The target was a carrier domain-containing protein from Streptomyces.

Target sequence: MDTPQAAHDRDIAWRIGRQVRSLLAVPDALTDDELAWADLFDHGLTSKEALVLVAWLKDEFGVNVQPRVVWGDPYVAALTELVASGGNGR

Starting antibody Fv, numbered sequentially along each chain: VH: EVQLVQSGAEVKKPGESLRISCKGSGYTFTKYWIEWVRQMPGKGLEWMGDIKPRDSLTNYSPSFQGHVTISADKSISTAYLQWSSLKASDTAMYYCARVKSPGQPRDLYWGQGTLVTVSS VL: DIVMTQTPLSLPVTPGEPASISCKSSQSLQDPGGYIDLLTWYLQKPGQSPQLLIYWASKRASGVPDRFSGSGSGTDFTLKISRVEAEDVGVYYCQNRKLYSSTFGQGTKLEIK

Computed backbone of the complex, before any changes:
Amino acid sequence: MDTPQAAHDRDIAWRIGRQVRSLLAVPDALTDDELAWADLFDHGLTSKEALVLVAWLKDEFGVNVQPRVVWGDPYVAALTELVASGGNGR
Amino acid sequence: EVQLVQSGAEVKKPGESLRISCKGSGYTFTKYWIEWVRQMPGKGLEWMGDIKPRDSLTNYSPSFQGHVTISADKSISTAYLQWSSLKASDTAMYYCARVKSPGQPRDLYWGQGTLVTVSS
Amino acid sequence: DIVMTQTPLSLPVTPGEPASISCKSSQSLQDPGGYIDLLTWYLQKPGQSPQLLIYWASKRASGVPDRFSGSGSGTDFTLKISRVEAEDVGVYYCQNRKLYSSTFGQGTKLEIK
Repeated sequence: MDTPQAAHDRDIAWRIGRQVRSLLAVPDALTDDELAWADLFDHGLTSKEALVLVAWLKDEFGVNVQPRVVWGDPYVAALTELVASGGNGR
Repeated sequence: EVQLVQSGAEVKKPGESLRISCKGSGYTFTKYWIEWVRQMPGKGLEWMGDIKPRDSLTNYSPSFQGHVTISADKSISTAYLQWSSLKASDTAMYYCARVKSPGQPRDLYWGQGTLVTVSS
Repeated sequence: DIVMTQTPLSLPVTPGEPASISCKSSQSLQDPGGYIDLLTWYLQKPGQSPQLLIYWASKRASGVPDRFSGSGSGTDFTLKISRVEAEDVGVYYCQNRKLYSSTFGQGTKLEIK
């Protein structure tokens, strides 16, 4: 059953995934489900790209995320959870 | 070859401290999560928590929060599980496991276990 | 915490016959994107560390015989063994692998009768 919150979270996940594909060297063959749980360091995440992603998250969702959080949890799925919670830590 | 080698069996008394270890080799230690799982004698598996050694990002099961400390020393590729004051109910087998992605555990690898016996 | 409930807790089986184990979660195990279910199955043979059987509810781990299959979604999951062999004895666990807080089911002890 798709709740309003679930639909909202899926939209966040899709938008973050699209931005990650634009920002990093993600293979076209990597599906969205595979990307959601892929270690972004394997796809070119660096300190530069982490800063770009943090800035984009603030601009896109109004969420302030520290770069070290991206380092610790370098997954689209983890970023989605963080954005859905309003930027609160775990 | 990937290996997770855990420290040897321990026999302790209630109130004593203890730190057990899980040493990883054959892979890039800092890129993987290490999880700890408890199995009390004759009982099921219980997830205790995990750590990402690169950044020491640590998560605890509510049942173990404040009771144990999970840590890692990435310079020697070793994760730790520590008690400041053991209880008899801490008698159990303790496993470590590593996984590249918590949500995609197809590459999950288990240590051999460490038996901890706490008796008066 | 997400409660994982396995049934049955004890499962005596005649060799060559099928077996089925149910696992229910108190909350949906879908990942945030709704792509997959974060449910794993393990077998712990007597005296051994657990071994991964199934991940994402239905994906067989490397080296796992095709007589093992997983199905289900959301909160209701099933592990099936199409023809039980003697080497399949042990305790089967389901586990939720949602980020940052994970739980196991109670275990199902499969025995040859």

All structures and binding effects described here were computed, and none were measured.

The first change was VH Lys100→Leu, and the predicted outcome was a steep decline in binding. In CDR-H3, the lysine had formed salt bridges with target Asp39 and Asp42 and a backbone hydrogen bond to Tyr75. The leucine candidate could not be placed reliably on the target, probably because this acidic patch had lost its positive partner.

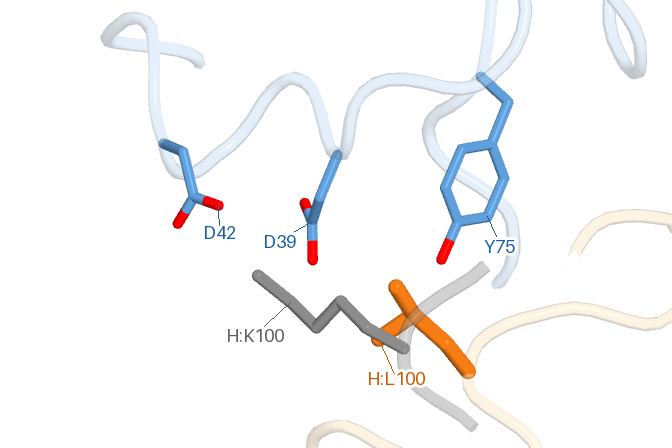
VH Lys100→Leu near target Asp39, Asp42 and Tyr75, with the old side chain gray, the new one orange and target residues blue. Each close-up shows one of several predicted models, with close polar atoms joined by dashes; the text goes by what most predictions agree on, which may be fewer bonds.

Candidate VH Gly103→Trp was modelled as a severely compromised binder. This CDR-H3 glycine had only grazed target Trp37, and no dependable complex emerged with tryptophan. The loop may have lacked room for the ring or needed glycine's flexibility.

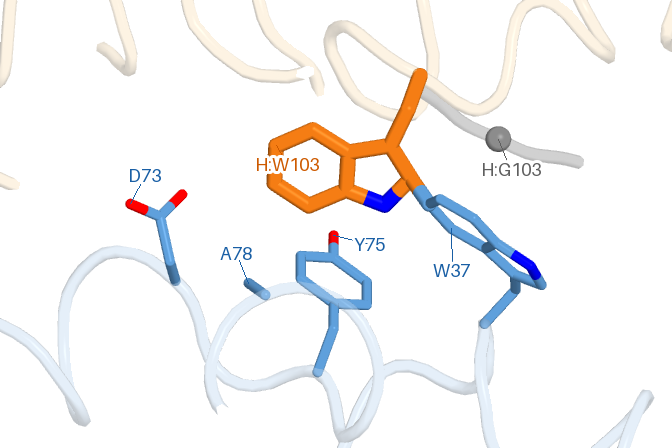
VH Gly103→Trp beside target Trp37, Asp73, Tyr75 and Ala78.

Compared with the reference, still the starting design, VH Leu57→Tyr produced tighter predicted binding. The CDR-H2 leucine had rested against target Gly72, Asp73 and Arg90. Tyrosine kept the first two and added a hydrogen bond to Asp73, which leucine's side chain cannot make. That plausibly outweighed losses elsewhere: the backbone bond from VH Lys100 to target Tyr75, and the packing of VL Tyr35 on target Asp32 and Ala36. This candidate became the reference.

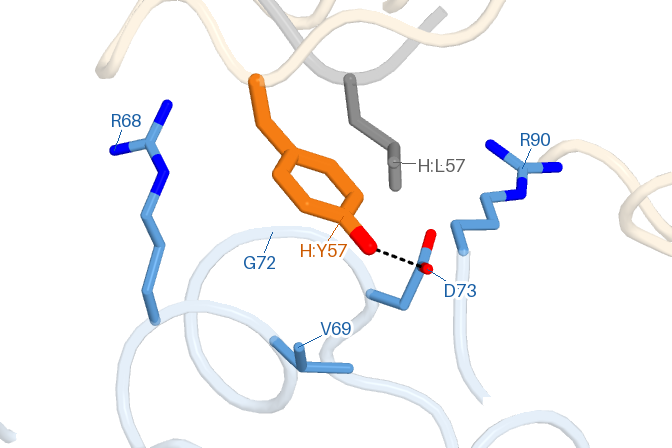
VH Leu57→Tyr near target Gly72, Asp73 and Arg90.

With VL Leu38→Trp, computed binding worsened sharply. The CDR-L1 leucine had lain against target Trp37, whereas the candidate found no convincing pose. The site seemed to depend on leucine's compact, branched shape.

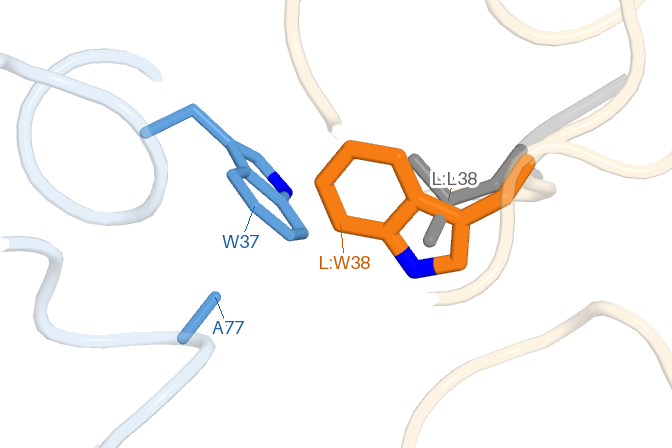
VL Leu38→Trp laid onto the reference pose, with target Trp37 and Ala77.

When VH Tyr57→His/Pro102→Ser was applied, the hold on the target was expected to weaken greatly. The tyrosine had engaged target Gly72 and Asp73, and the CDR-H3 proline had packed against target Tyr75. No reliable complex remained. Serine offers less nonpolar surface and rigidity than proline, but this pair could not show which change was responsible.

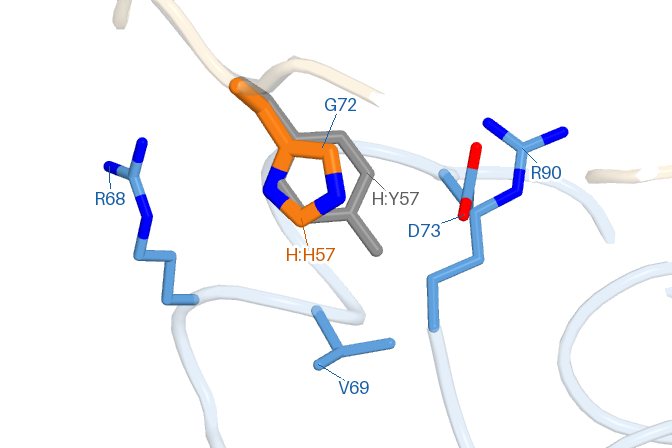
VH Tyr57→His laid onto the reference pose, near target Gly72, Asp73 and Arg90.

Next came VH Lys52→Arg/VL Pro32→Val, and the predicted outcome was an improvement. The CDR-H2 lysine had merely brushed the target. Arginine, longer and richer in hydrogen-bond donors, packed on target Phe41 and bonded to the backbone of Trp71 and Gly72. In CDR-L1, valine kept proline's contact with target Glu81 and exchanged Thr80 for Asp9. Meanwhile VH Tyr57 lost its hold on target Asp73, and VH Lys100 its salt bridge to target Asp39. Neither change was tested alone, and both passed into the new reference.

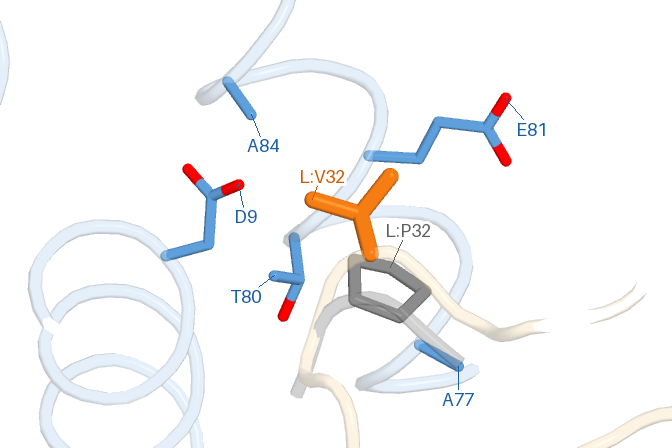
VL Pro32→Val near target Asp9, Thr80 and Glu81.

Candidate VL Gly33→Pro/Leu99→Val behaved in the prediction as a much poorer binder. The glycine had skimmed target Asp9, Arg10, Ala13 and Thr80, while the CDR-L3 leucine had leaned on target Trp37. The candidate had no trustworthy pose. Proline may have distorted CDR-L1, valine may have fallen short of the tryptophan, or both.

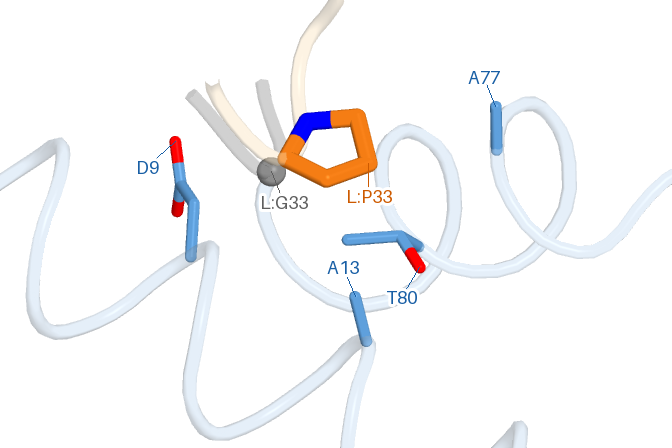
VL Gly33→Pro near target Asp9, Ala13, Ala77 and Thr80.

Against the reference, VL Gly34→Asp/Tyr35→Ile gave far looser modelled binding. The glycine had made a backbone hydrogen bond to target Arg10, and the tyrosine had lightly touched target Arg10 and Asp33. No clear complex formed. Repulsion between the new aspartate and target Asp33 was one possibility, though isoleucine could also have contributed.

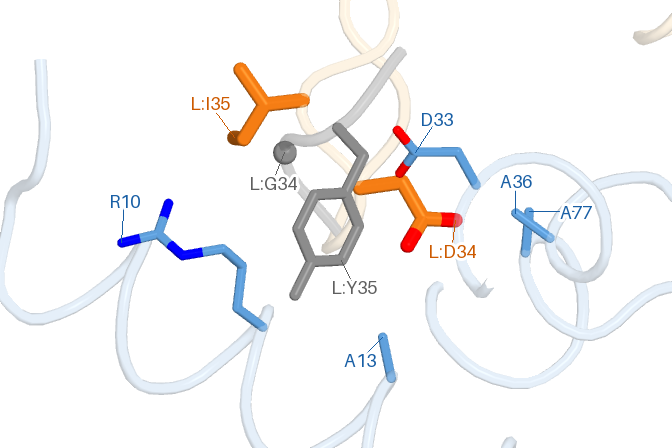
VL Gly34→Asp/Tyr35→Ile near target Arg10, Asp33 and Ala36.

Predicted binding with VH Lys31→Arg/VL Gly34→Asp fell steeply. The CDR-H1 lysine had been at the fringe of target Asp39 and Asp42, and arginine preserved its charge, yet the pose again became uncertain. Suspicion fell on the aspartate shared with the previous candidate, although it was never tried alone.

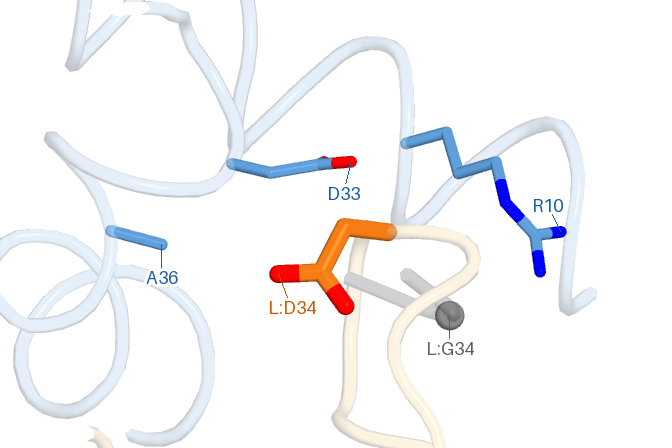
VL Gly34→Asp with target Arg10, Asp33 and Ala36.

Once VL Leu38→Met was introduced, binding was expected to weaken markedly. Methionine still packed on target Trp37. Elsewhere, VL Tyr100 gained contact with target Asp73 and VL Trp56 lost contact with target Asp33. These shifts did not readily explain so large a drop, though leucine's shape again appeared to matter.

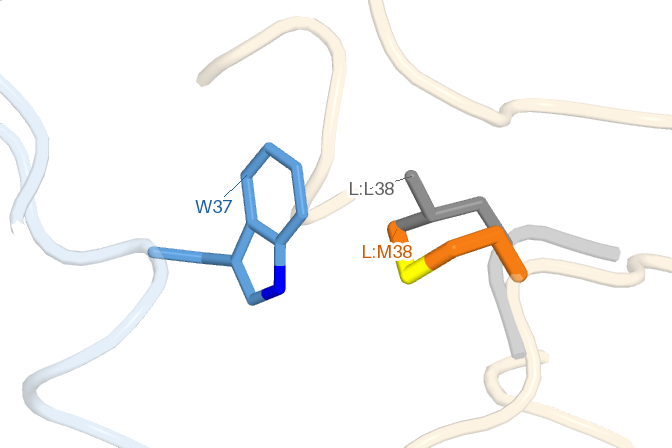
VL Leu38→Met beside target Trp37.

The change VL Gly34→Phe was made, and the computed outcome was better binding. Glycine's backbone bond to target Arg10 gave way to packing against Ala13, Ala36 and Ala77. These small side chains apparently left a nonpolar hollow suited to a ring, which would also account for the results with aspartate. VL Tyr100 gained packing on target Asp73, while VH Ser101 lost its packing on target Tyr75. This candidate became the reference.

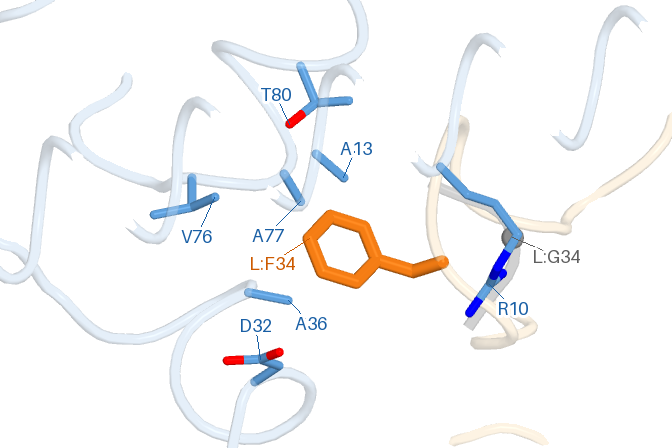
VL Gly34→Phe among target Ala13, Ala36 and Ala77.

Candidate VH Thr28→Asn/VL Tyr35→Phe was modelled as roughly equivalent to the reference and was not kept. Neither residue at VH 28, in CDR-H1, touched the target consistently. Phenylalanine retained the packing on target Arg10 but lost tyrosine's hydrogen bond to Asp2, suggesting that the hydroxyl added little.

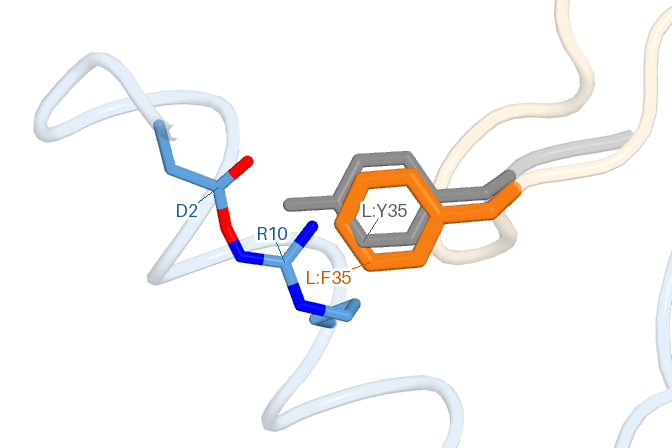
VL Tyr35→Phe with target Asp2 and Arg10.

Relative to the reference, VL Gly33→Asn produced much looser predicted binding. The glycine had made only glancing contact with target Asp9, Arg10, Ala13 and Thr80, yet asparagine left no credible pose. As with proline earlier, the loop may have needed glycine's small size or backbone freedom.

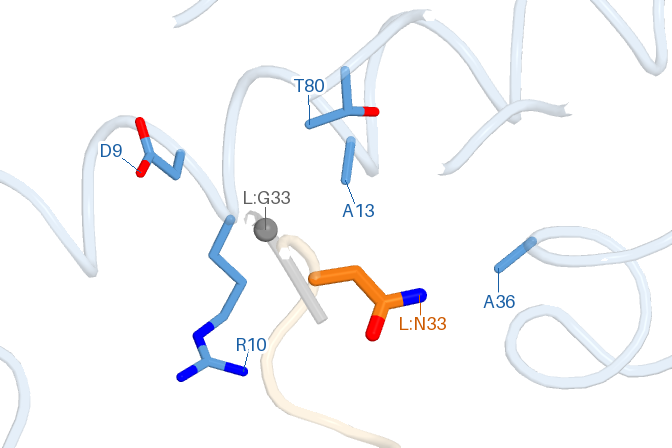
VL Gly33→Asn near target Asp9, Arg10, Ala13 and Thr80.

Computed binding with VL Ile36→Ala worsened greatly. The CDR-L1 isoleucine had packed against target Asp33, and alanine made no lasting contact. VH Pro102 also lost its packing on target Tyr75, while VH Arg54 gained a salt bridge to target Asp39. Removing bulk may have unsettled the fit across both chains.

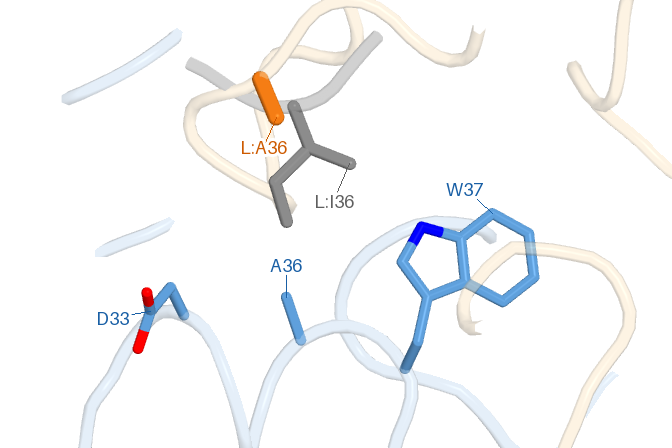
VL Ile36→Ala near target Asp33, Ala36 and Trp37.

When VH Tyr57→His was applied alone, binding was expected to persist about unchanged, and tyrosine stayed. Both rings rested on target Gly72, tyrosine's bond to Asp73 having already disappeared. This pointed toward VH Pro102→Ser as the trouble in the earlier pair, although the reference had changed since then.

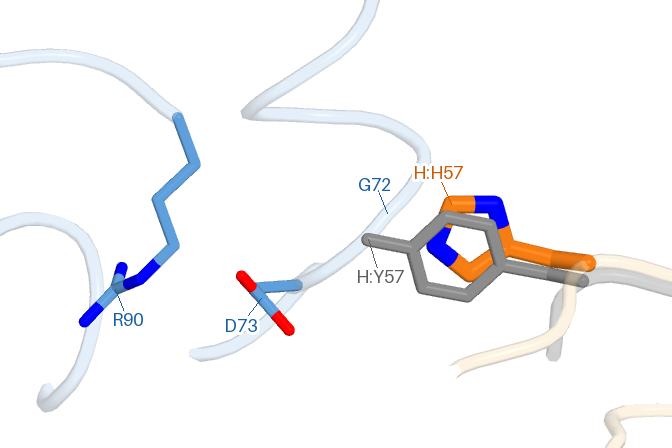
VH Tyr57→His with target Gly72, Asp73 and Arg90.

Another change was VL Leu99→Tyr, for which the predicted outcome was a decline. Leucine had packed on target Trp37, whereas tyrosine lay against Arg90 instead. The new contact seemingly did not repay the lost hydrophobic one.

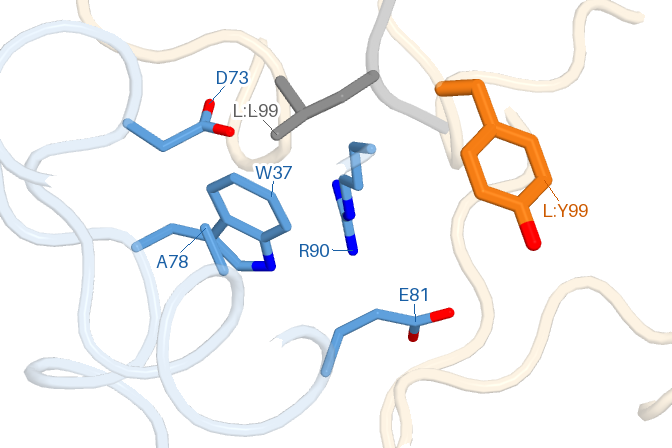
VL Leu99→Tyr near target Trp37 and Arg90.

Candidate VL Leu99→Tyr/Tyr100→Leu was computed to be a weaker binder. Neither new residue held a steady contact, so the swap gave up leucine's packing on target Trp37, along with tyrosine's hydrogen bond to Asp73 and packing on Asp73 and Arg90. VH Ser101 regained contact with target Tyr75, apparently too little to compensate.

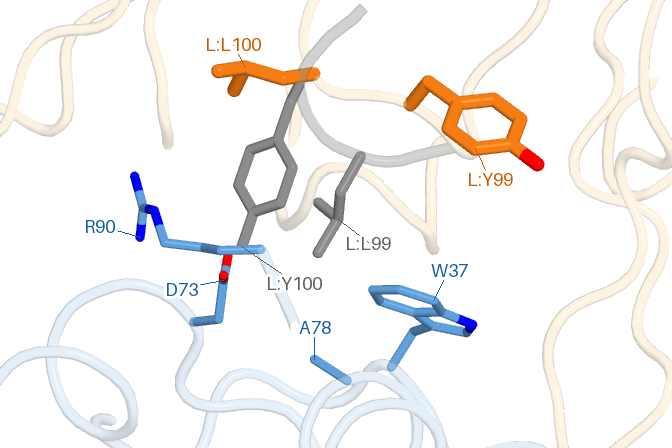
VL Leu99→Tyr/Tyr100→Leu near target Trp37, Asp73 and Arg90.

Set against the reference, VH Arg54→Leu/Tyr57→Thr produced about equivalent predicted binding and was not adopted. In CDR-H2, leucine packed on target Phe41 as arginine had, while threonine lost the contact with Gly72. Position 54 thus seemed to need no charge, and position 57 to contribute little by this stage.

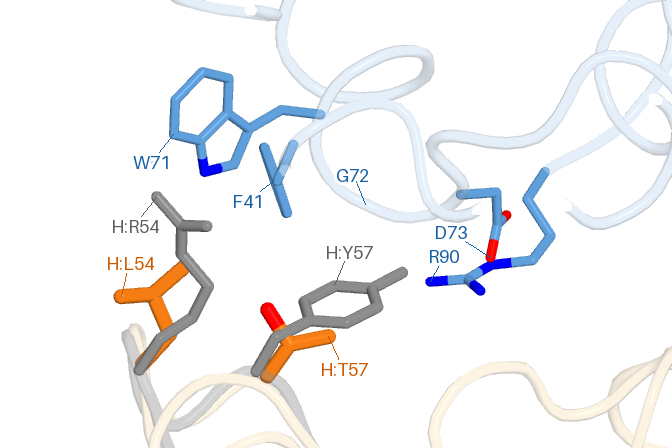
VH Arg54→Leu/Tyr57→Thr near target Phe41, Trp71 and Gly72.

The best design carried VH Lys52→Arg/Leu57→Tyr and VL Pro32→Val/Gly34→Phe. It was predicted to bind far better than the starting design, with a confidently modelled interface.

Final sequence: VH: EVQLVQSGAEVKKPGESLRISCKGSGYTFTKYWIEWVRQMPGKGLEWMGDIRPRDSYTNYSPSFQGHVTISADKSISTAYLQWSSLKASDTAMYYCARVKSPGQPRDLYWGQGTLVTVSS VL: DIVMTQTPLSLPVTPGEPASISCKSSQSLQDVGFYIDLLTWYLQKPGQSPQLLIYWASKRASGVPDRFSGSGSGTDFTLKISRVEAEDVGVYYCQNRKLYSSTFGQGTKLEIK

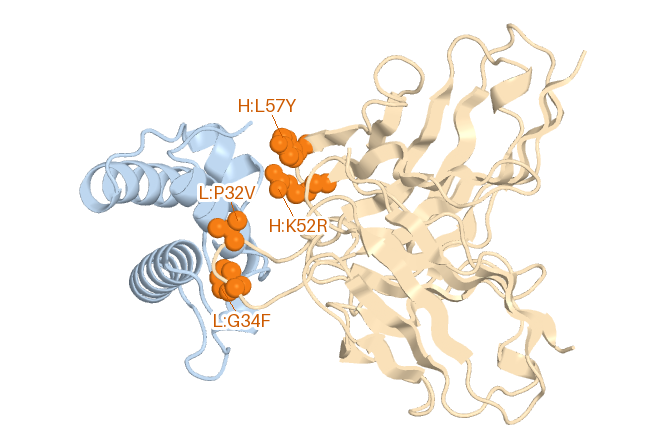
The whole final complex, with the target pale blue, the binder pale orange and the side chains that differ from the start as orange spheres.

Overall, the predictions favored a close nonpolar fit supported by well-placed polar contacts. Target Trp37 was best served by leucines at VL 38 and 99, with VL Asp31, VH Ser101 and VH Gln104 also engaging it. The target's alanine patch suited an aromatic ring at VL 34, and its Asp33 the bulk of VL Ile36. Target Asp39 and Asp42 called for a positive charge at VH 100, where lysine bridged both in the final model. VH Arg52 supplied donors to the backbone of target Trp71 and Gly72, VH Trp33 and Pro102 held target Tyr75, and VL Tyr100 met target Asp73 and Arg90.

VH 28, 54 and 57 and the hydroxyl of VL Tyr35 appeared more forgiving. The predictions argued against replacing the glycines at VH 103 and VL 33, removing the charge at VH 100, shrinking VL Ile36 or exchanging either leucine beside target Trp37. On the less direct evidence of paired changes, they also disfavored an acid at VL 34 and serine at VH 102.